# Reading a Nanobody Interface, One Change at a Time: An AraC Effector-Binding Domain

## The starting design

The target is an AraC effector-binding domain-containing protein from Zetaproteobacteria, and the sequence here may be one domain of it.

Target sequence: MRIDIVNIKAIKVAALEHQGEPETLGESVENFRAWRKESGYSPVANMRTFGLAHSNPEARPVQQFRFDICGEVDADIVANTYGVINKEIPAGRCAKVRHTGSHDTLQLQVNAISRDWLPSSEEVKRDAPIFFEYLNVVPEVAENKQITDIYFPLK

The binder is a nanobody, a single antibody domain that usually grips its target with three loops, CDR1, CDR2 and CDR3.

Starting binder sequence: QVQLVESGGGLVQPGGSLRLSCAASGIDFSIYTMGWYRQAPGKQRELVARSRPGRSPDYADSVKGRFTISRDNDKSTVYLQMNSLKPEDTAVYYCNIVRGGWGSLYTRHSWGQGTQVTVSS

Computed backbone of the complex, before any changes:
């Protein structure tokens, strides 16, 4: 597992908050995509796509899973019926891992960072959400060719 | 391609038991949520039981204590043990796999063709 330590700058995003079972996240993603297409604030061709994981993947109960679907923006989002709001991904140090393959296996990769790498490192987890950067969501590619950068916040 | 094949349905008297099986192929079954749904005539399809890897199963209130979902990862098979069957349990039972969840931008459902369960005296 290749881990790069990076310093990220704060990133302004448009966010749609998902709270519910992880299996229903796709509905929230479709709502975010609809807002993104209709509004034009975060054109997917030019603006990065992120996901912010506020809940431990194994947290209980599963109905309280929290995840933000995000698109990078440089403007303030007006009130809308989708519930999309501005948020900021905070600046700071992160362990970065490039994940190649299905998004379905992202949880396994994060577990490997937190359970296998972190304890043997001299690093400490920062109190901020783990987040994903989805690099090739347009056009949609085969699952085994999907590329996602995992950012694990460090102190 | 994911394929799901249900079996074990049939006609049974009230109070009887049946065991449904769902064989999965074309997927690494062990990391995905599997479930049983049912649809009675004129009704919407409803969740019956759900197995998430590494977690306790979920059950609809109407079947708690009577039905048990289990899985055998070596056989790529999920089971529904149905005890103390009632006429209200009469439905087509569908096996389901949900791909996606935590961190995935894509949710995909795969369904079996269904197996009929009839509870009648």
């Amino acid at each position: 597992m290749r881990i790069d330590i990076v310093n990220i700058k704060a990133i302004k995003v448009a966010a749609l908050e998902h709270q519910g079972e992880p299996e229903t996240l796709g509905e929230s993603v479709e709502n975010f995509r609809a807002w993104r297409k209709e509004s034009g604030y975060s054109p997917v061709a030019n603006m990065r796509t992120f996901g912010l994981a506020h809940s431990n993947p194994e947290a209980r109960p599963v109905q309280q899973f929290r995840f933000d679907i995000c698109g990078e923006v440089d403007a303030d989002i007006v009130a809308n019926t989708y519930g999309v709001i501005n948020k900021e991904i905070p600046a700071g140090r992160c362990a970065k891992v490039r994940h190649t393959g299905s998004h379905d296996t992202l949880q396994l990769q994060v577990n490997a960072i937190s359970r296998d790498w972190l304890p043997s490192s001299e690093e400490v987890k920062r109190d901020a959400p783990i987040f994903f950067e989805y690099l090739n969501v347009v056009p949609e590619v085969a699952e085994n060719k999907q590329i996602t950068d995992i950012y694990f916040p460090l102190k | 391609q994911v394929q799901l094949v249900e079996s074990g349905g049939g006609l049974v008297q009230p109070g009887g038991s049946l065991r449904l099986s769902c064989a999965a192929s074309g997927i690494d079954f062990s990391i995905y949520t599997m479930g049983w749904y049912r649809q009675a005539p004129g009704k919407q399809r409803e969740l019956v039981a759900r197995s998430r890897p590494g977690r306790s199963p979920d059950y609809a209130d109407s079947v708690k204590g009577r039905f048990t979902i289990s899985r055998d990862n070596d056989k790529s098979t999920v089971y529904l043990q149905m005890n103390s069957l009632k006429p209200e349990d009469t439905a087509v039972y569908y096996c389901n796999i949900v791909r996606g969840g935590w961190g995935s931008l894509y949710t995909r459902h795969s369904w079996g063709q269904g197996t009929q369960v009839t509870v009648s005296s």

Residues are numbered sequentially along each chain, not by an antibody scheme. Every structure and every effect on binding described here is computed by a predictive model, not measured, so whether any of these designs really binds is unknown.

In the modelled starting pose, the binder meets the target in two main areas. The first is charged. In CDR2, R50 and R52 form salt bridges with the target's acidic E21, and R52 also reaches the target's E23. R55 hydrogen-bonds to the target's backbone at P57, E58 and A59. D58, also in CDR2, sits near E21 with the same negative charge. In CDR1, T33 meets E23 and Y32 meets the target's D104.

The second area is greasier and belongs to CDR3. W102 lies among the target's A53, P57, F65, Q107, V110 and F132, while L105 rests against V29, H103 and Y134. Between them, G103 has no side chain to offer, but its backbone hydrogen-bonds to Y134. Y106 touches H103 and E140, and R99 and R108 form salt bridges with target acids.

Each round below changes the best design so far, called the template. Try to answer each problem before reading its solution.

## Round 1: R50K

Problem: R50 is in CDR2. What's the likely effect of R50K?

Solution: Likely a loss in predicted binding, so the template stays as it is. R50 has a salt bridge with the target's E21, but K50 settles into no lasting contact. Nearby, R52 loses its salt bridge with E23 and its contact with V62, and R108 loses its salt bridge with D104. Lysine is also positive, so charge alone is probably not enough here.

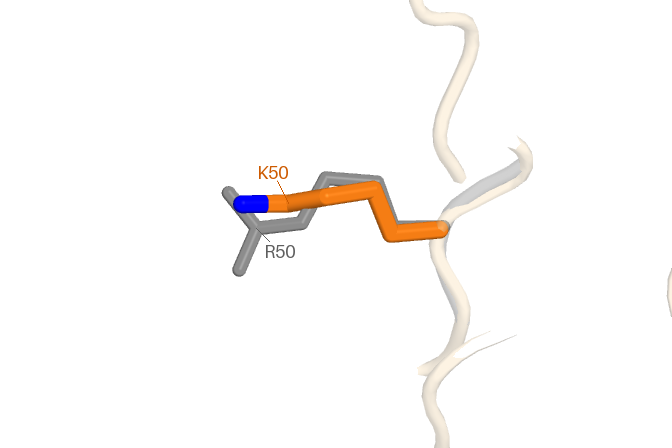
R50K, with the old side chain gray and the new one orange, the old binder laid onto the new pose, and no target residue (blue elsewhere) close enough to be drawn. Only one of the repeated predictions is pictured each time, with dashes for its possible hydrogen bonds; the description keeps to bonds found in a majority of the models.

## Round 2: Y106D

Problem: Y106 is in CDR3. Should I prioritize Y106D when choosing which binders to make?

Solution: No particular reason; predicted binding is about unchanged, and the template stays. The tyrosine's contacts with the target's H103 and E140 go, and D106 ends up near E143, another negative charge. R108 loses its salt bridge with D104, and T107 its hydrogen bond to the backbone of G26. In return, S104 hydrogen-bonds to H103, L105 trades H103 for I69, and H109 hydrogen-bonds to the backbone of E23. These gains may offset the losses.

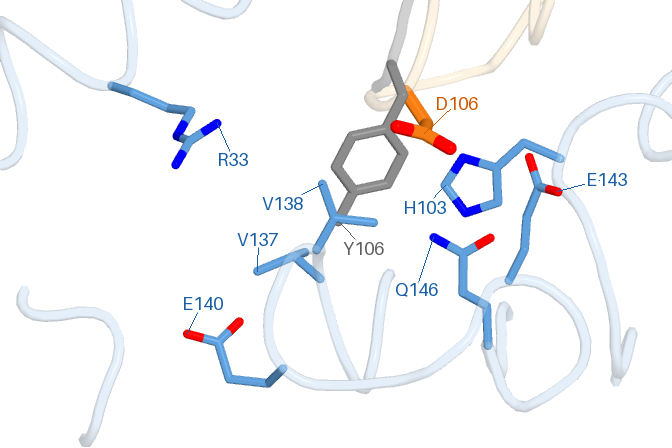
Y106D, with target residues R33, H103, V137, V138, E140, E143 and Q146 drawn.

## Round 3: L105G

Problem: L105 is in CDR3. Is the L105G variant an improvement over the template for binding the target?

Solution: No, it's a large step backward in predicted binding, and the template stays. L105 rests against the target's V29, H103 and Y134, and its backbone hydrogen-bonds to H103. With glycine, the model can't place the residue reliably, so there are no new contacts to interpret. The plainest inference is that glycine has no side chain to replace leucine's nonpolar bulk.

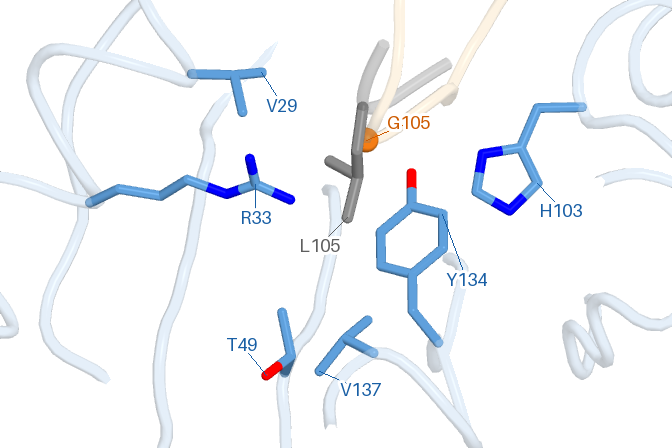
L105G, with target residues V29, R33, T49, H103, Y134 and V137 drawn.

## Round 4: T33V

Problem: T33 is in CDR1. How's binding affected by T33V?

Solution: It isn't, really: the prediction is about level, and the template stays. T33 hydrogen-bonds to the target's E23 and lies against it. Valine is similar in size but has no polar group on its side chain, so the hydrogen bond goes and only a glancing contact with E23 remains. That hydrogen bond probably contributes little to the predicted binding.

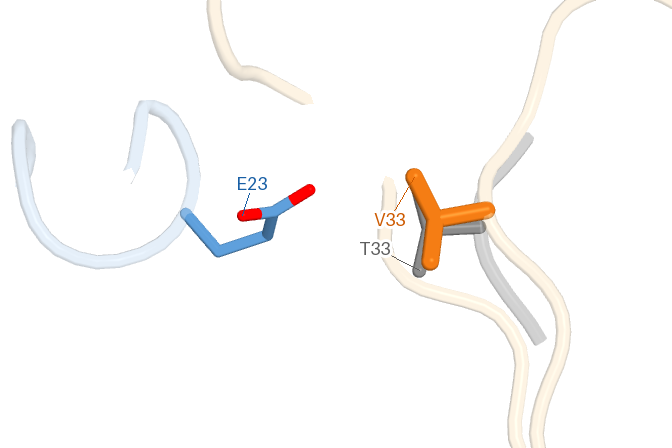
T33V, with target residue E23 drawn.

## Round 5: T33Y, L105M and R108K

Problem: One change is in CDR1 and two are in CDR3. What is the expected binding outcome of T33Y, L105M and R108K together?

Solution: Probably much diminished binding, so the template stays. In the template, T33 meets the target's E23, L105 sits among V29, H103 and Y134, and R108 forms salt bridges with D104 and E143. None of the three replacements is placed with confidence. The contacts therefore don't explain the drop, and the round can't say which change is responsible.

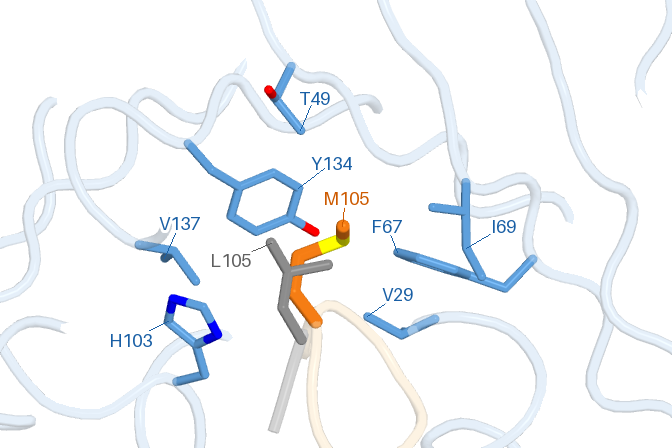
L105M, one of the three changes, with target residues V29, T49, F67, I69, H103, Y134 and V137 drawn.

## Round 6: G100T

Problem: G100 is in CDR3. Does G100T impair binding of this binder to the target?

Solution: Yes, predicted binding is badly impaired, and the template stays. G100's backbone hydrogen-bonds to the target's D104. T100 instead uses its side chain to hydrogen-bond to the backbone of P22, and the whole pose shifts. Y32 loses D104 entirely, and R50 loses its salt bridge with E21. R55 picks up a salt bridge with E21, while R99 now touches D104 and R108 lies against E143. The added side chain may be what disturbs the pose, and the new contacts don't appear to make up for it.

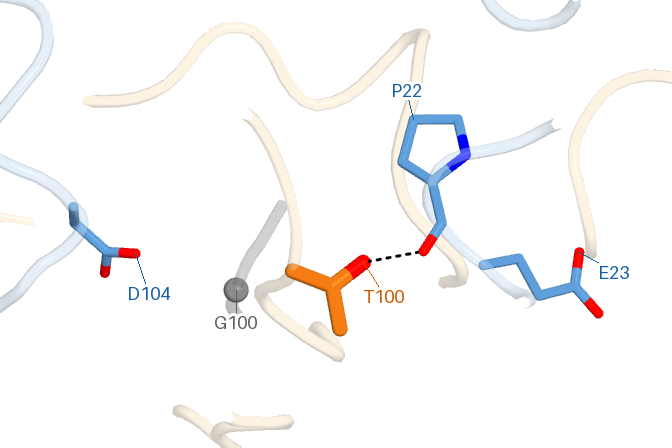
G100T, with target residues P22, E23 and D104 drawn.

## Round 7: G103Y

Problem: G103 is in CDR3, right beside W102. What's the likely effect of G103Y?

Solution: Likely a gain in predicted binding, and this design becomes the new template. G103 offers only its backbone hydrogen bond to the target's Y134. Y103 keeps that bond and adds a side chain that reaches A53, P57, F65, F67, L106, Q107 and F132, with a hydrogen bond to Q107. W102 gives up A53, V110 and F132 but gains P22, and Y106 gains Q146. A large aromatic ring suits such a nonpolar surface, which probably accounts for the gain.

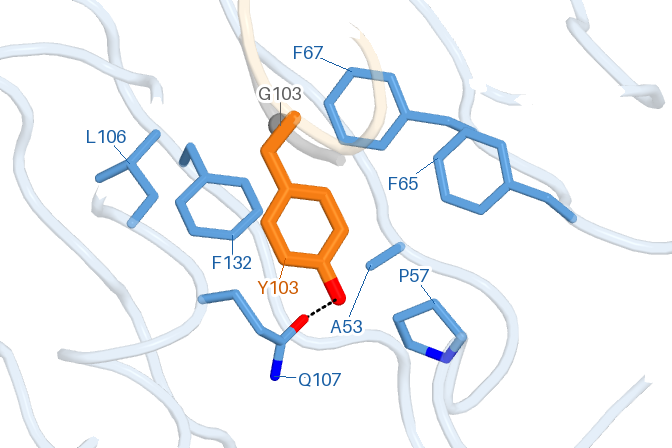
G103Y, with target residues A53, P57, F65, F67, L106, Q107 and F132 drawn.

## Round 8: Y106G

Problem: Should I prioritize Y106G when choosing which binders to make?

Solution: No, deprioritize it; predicted binding falls, and the template stays. Y106 now touches the target's H103, E140 and Q146, and G106 holds none of them. T33 also loses its contact with E23. Removing the whole side chain likely costs useful contact surface. Round 2's aspartate came out about even at this position, but on the earlier template, so the two results aren't directly comparable.

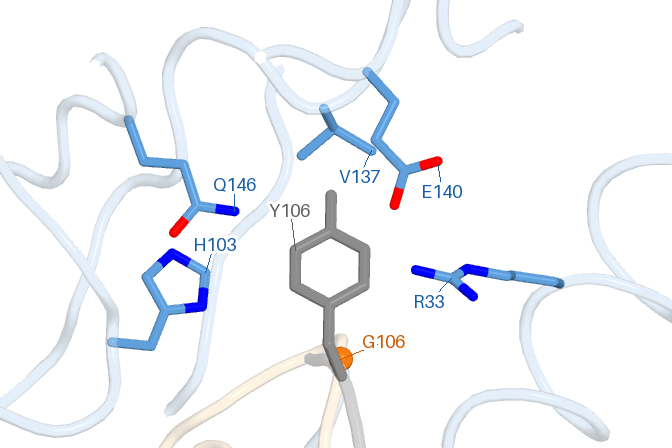
Y106G, with target residues R33, H103, V137, E140 and Q146 drawn.

## Round 9: W102L, Y103G and L105I

Problem: All three changes are in CDR3. Is the W102L, Y103G and L105I variant an improvement over the template for binding the target?

Solution: No, it's a large step backward in predicted binding, and the template stays. L102 trades the target's P22, P57 and F65 for Q107, V110 and F132. G103 keeps only the backbone hydrogen bond to Y134. I105 holds on to V29, H103 and Y134 but loses a backbone hydrogen bond to R33. Y103G undoes the gain of round 7, so it probably accounts for part of the loss; the shares of the other two can't be separated.

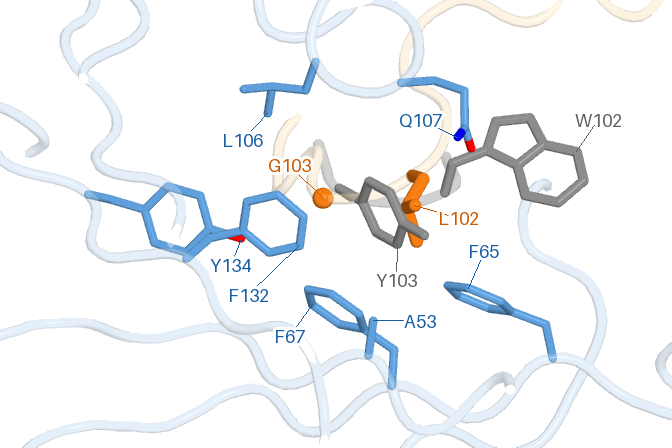
Y103G and W102L, with target residues A53, F65, F67, L106, Q107, F132 and Y134 drawn.

## Round 10: R52K

Problem: R52 is in CDR2. How's binding affected by R52K?

Solution: Negatively, and by a large predicted margin; the template stays. R52 has salt bridges with the target's E21 and E23 and rests on V62. K52 only grazes E21. R50 loses its own salt bridge with E21, and R55 loses its hydrogen bond to the backbone of P57. R55 does gain a salt bridge with E23, R108 gains contact with E143, and D58 no longer sits close to E21. As with R50K, keeping the positive charge is apparently not enough.

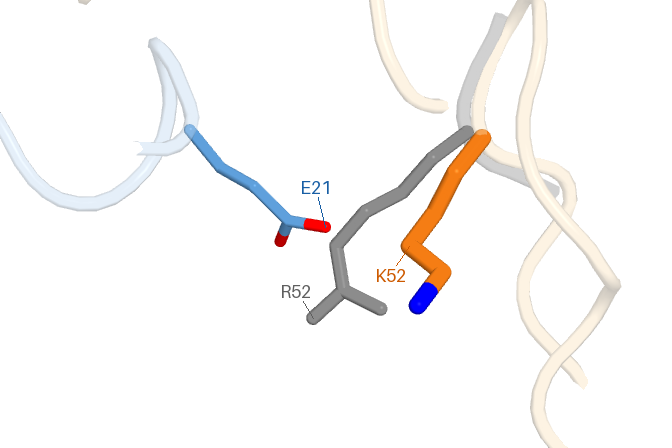
R52K, with the old binder laid onto the new pose and target residue E21 drawn.

## Round 11: L105E

Problem: What is the expected binding outcome of L105E?

Solution: Probably much diminished binding, so the template stays. L105 sits against the target's V29, H103 and Y134, and its backbone hydrogen-bonds to R33 and H103. The model finds no dependable position for E105, so its contacts can't be read. A likely reason is that a charged side chain is a poor replacement for a nonpolar one beside V29 and Y134.

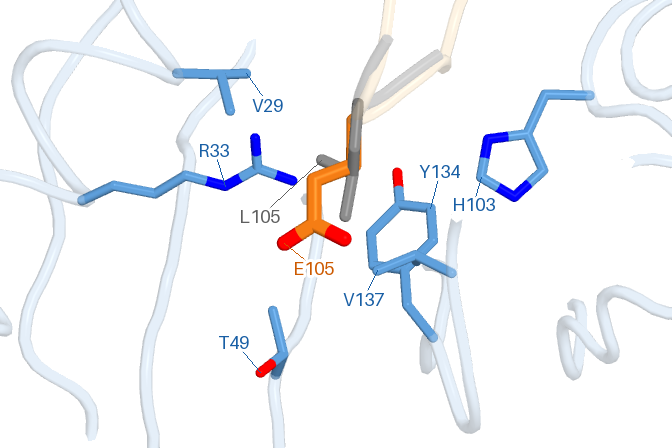
L105E, with target residues V29, R33, T49, H103, Y134 and V137 drawn.

## Round 12: R50N

Problem: Does R50N impair binding of this binder to the target?

Solution: Yes, predicted binding is impaired, and the template stays. In this template R50 has salt bridges with both E21 and E23 on the target. Asparagine is shorter and neutral, so it can't form them, and N50 only brushes the two acids. Together with R50K, this suggests that arginine is hard to replace here.

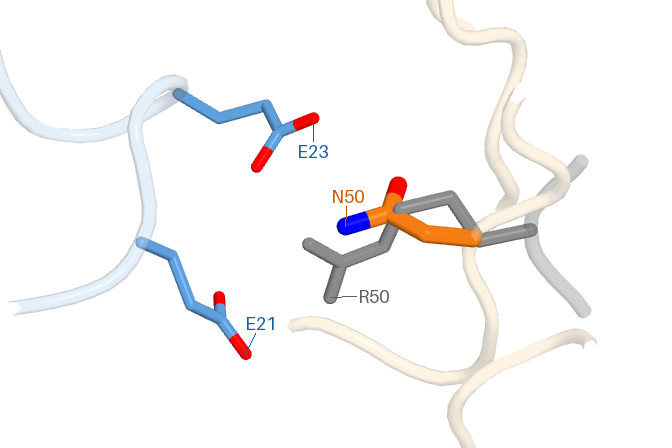
R50N, with target residues E21 and E23 drawn.

## Round 13: I31L, S104R and R108Y

Problem: One change is in CDR1 and two are in CDR3. What's the likely effect of I31L, S104R and R108Y together?

Solution: Likely a large loss in predicted binding, and the template stays. I31 touches the target's D104, S104 touches H103, and R108 forms salt bridges with D104 and E143. All three new residues are modelled without confidence. R108Y does remove a positive charge that faces two acids, but nothing here isolates its effect from the others.

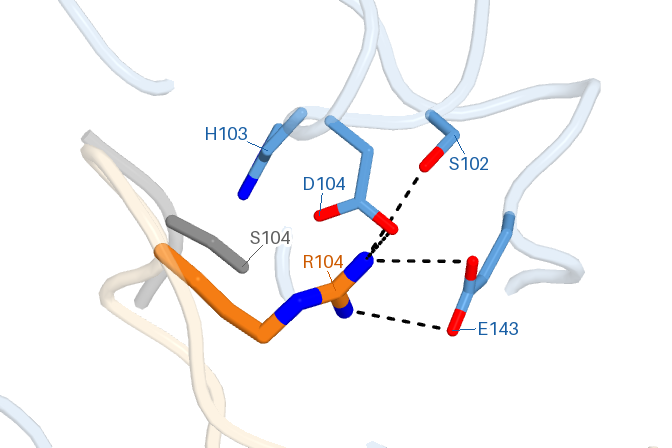
S104R, one of the three changes, with target residues S102, H103, D104 and E143 drawn.

## Round 14: Y106W

Problem: Should I prioritize Y106W when choosing which binders to make?

Solution: No, deprioritize it; predicted binding falls, and the template stays. Y106 touches the target's H103, E140 and Q146, while W106 makes only light contact with R33 and H103. L105 loses both its backbone hydrogen bond to H103 and its contact there, though it gains I69, and W102 gains V62. Tryptophan is aromatic too, so its greater bulk may be what doesn't suit this spot.

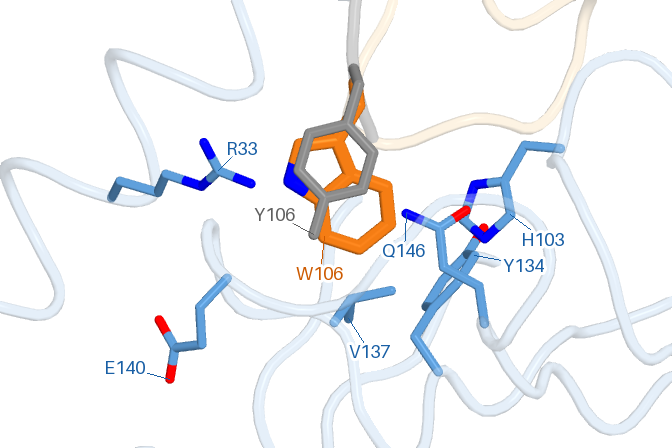
Y106W, with target residues R33, H103, Y134, V137, E140 and Q146 drawn.

## Round 15: Y106S

Problem: Is the Y106S variant an improvement over the template for binding the target?

Solution: No, it's a step backward in predicted binding, and the template stays. S106 loses E140 and only skims H103 and Q146. L105 again loses its contact and backbone hydrogen bond with H103, while W102 gains V62. Serine is probably too small to cover what tyrosine covers.

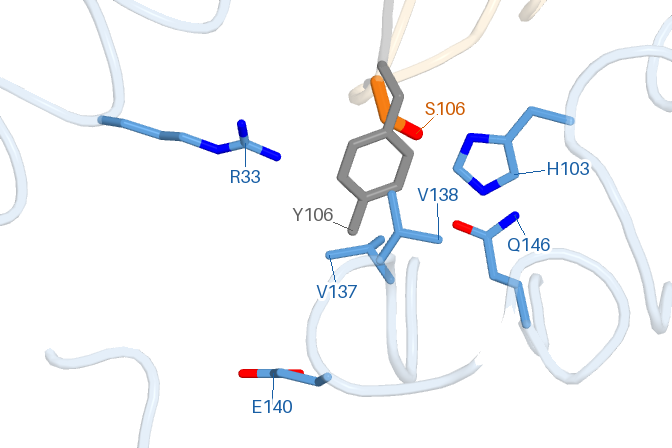
Y106S, with target residues R33, H103, V137, V138, E140 and Q146 drawn.

## Round 16: V98L, Y103W and L105Y

Problem: All three changes are in CDR3. How's binding affected by V98L, Y103W and L105Y together?

Solution: Positively, by prediction, and this design becomes the new template. L98 stays against the target's E23, as V98 did. W103 loses L106 and the hydrogen bond to Q107, but gains V110 and keeps its other contacts. Y105 gives up H103 and the backbone hydrogen bonds to R33 and H103; it keeps V29 and Y134 and adds R33, T49, I69 and V137. W102 gains V62, and Y106 gains V137 and a hydrogen bond to the backbone of N136. The wider aromatic contact may help, but the round doesn't show which change matters most.

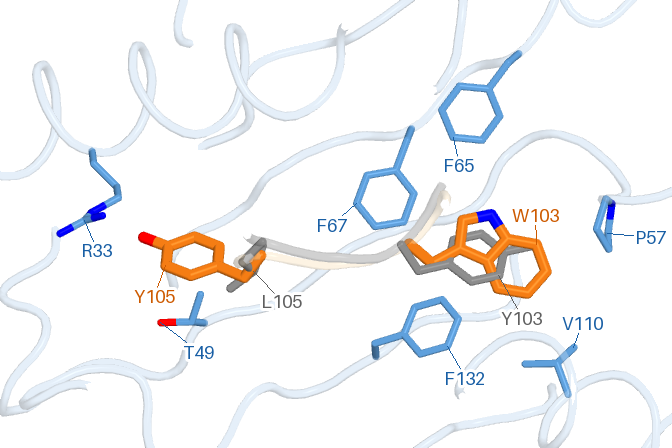
Y103W and L105Y, with target residues R33, T49, P57, F65, F67, V110 and F132 drawn.

## Round 17: R55V, S104R and Y105I

Problem: One change is in CDR2 and two are in CDR3. What is the expected binding outcome of R55V, S104R and Y105I together?

Solution: Probably much diminished binding, so the template stays. R55 hydrogen-bonds to the backbone of the target's P57 and touches V62, S104 hydrogen-bonds to H103, and Y105 has its broad set of contacts from round 16. None of the replacements is placed reliably, so the loss can't be traced to a contact or pinned on a single change.

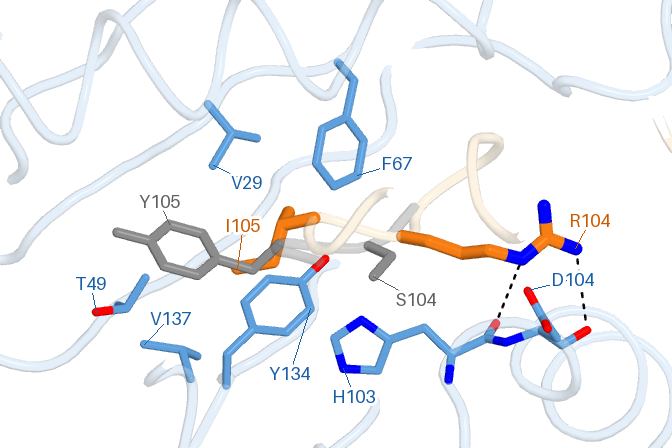
Y105I and S104R, with target residues V29, T49, F67, H103, D104, Y134 and V137 drawn.

## Round 18: I31N

Problem: I31 is in CDR1. Does I31N impair binding of this binder to the target?

Solution: No; predicted binding is left about intact, though not improved, and the template stays. I31 now rests on the target's L108, and the polar N31 keeps no lasting contact. Y106 also loses V137. The contact with L108 probably adds little to the prediction.

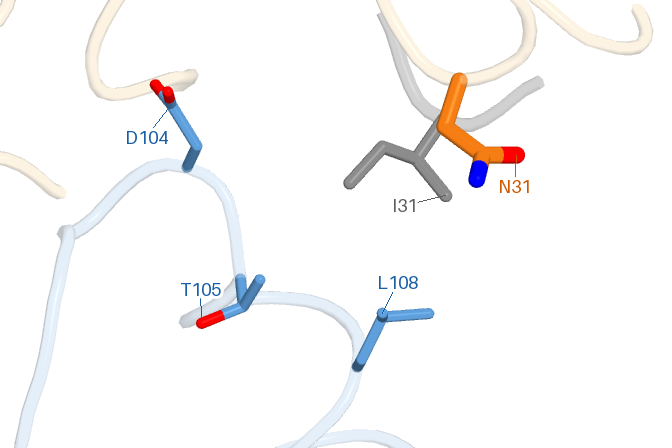
I31N, with target residues D104, T105 and L108 drawn.

## The best design

The best design is the template from round 16. It differs from the start by V98L, G103W (by way of Y103) and L105Y, and its predicted binding is far better than the starting design's.

Final binder sequence: QVQLVESGGGLVQPGGSLRLSCAASGIDFSIYTMGWYRQAPGKQRELVARSRPGRSPDYADSVKGRFTISRDNDKSTVYLQMNSLKPEDTAVYYCNILRGGWWSYYTRHSWGQGTQVTVSS

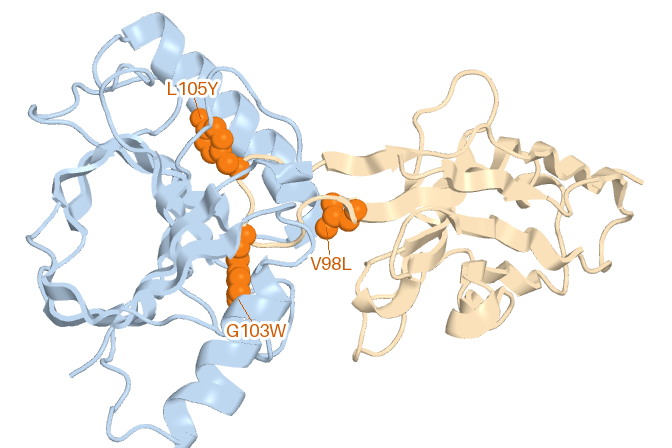
The whole final complex, with the target pale blue, the binder pale orange, and the side chains that differ from the start shown as orange spheres.

## What this target wants from a binder

The predictions favor arginine at 50 and 52, facing the target's acidic E21 and E23. Lysine fails to hold these contacts at either position, and so does asparagine at 50. It makes sense to avoid swaps that merely preserve the charge.

They also favor a large aromatic at 103, against the target's A53, P57, F65, F67 and F132. Tyrosine beats glycine there on its own, while tryptophan's advantage over tyrosine comes only as part of a group. Position 105 wants nonpolar or aromatic bulk. Glycine and glutamate are both strongly disfavored, and tyrosine belongs to the best design, although its own share is unproven.

At 106, tyrosine is the safest choice: glycine, serine and tryptophan all lose ground once Y103 is in place. Aspartate came out about even, but only on the starting design. Position 100 is best left as glycine, since threonine shifts the pose.

Positions 31 and 33 look more forgiving, as I31N and T33V each change little. Changes at 55, 104 and 108 appear only in groups that do much worse, so caution is sensible, but no single one can be blamed. D58, which sits near E21 with the same charge, was never changed and remains an open question.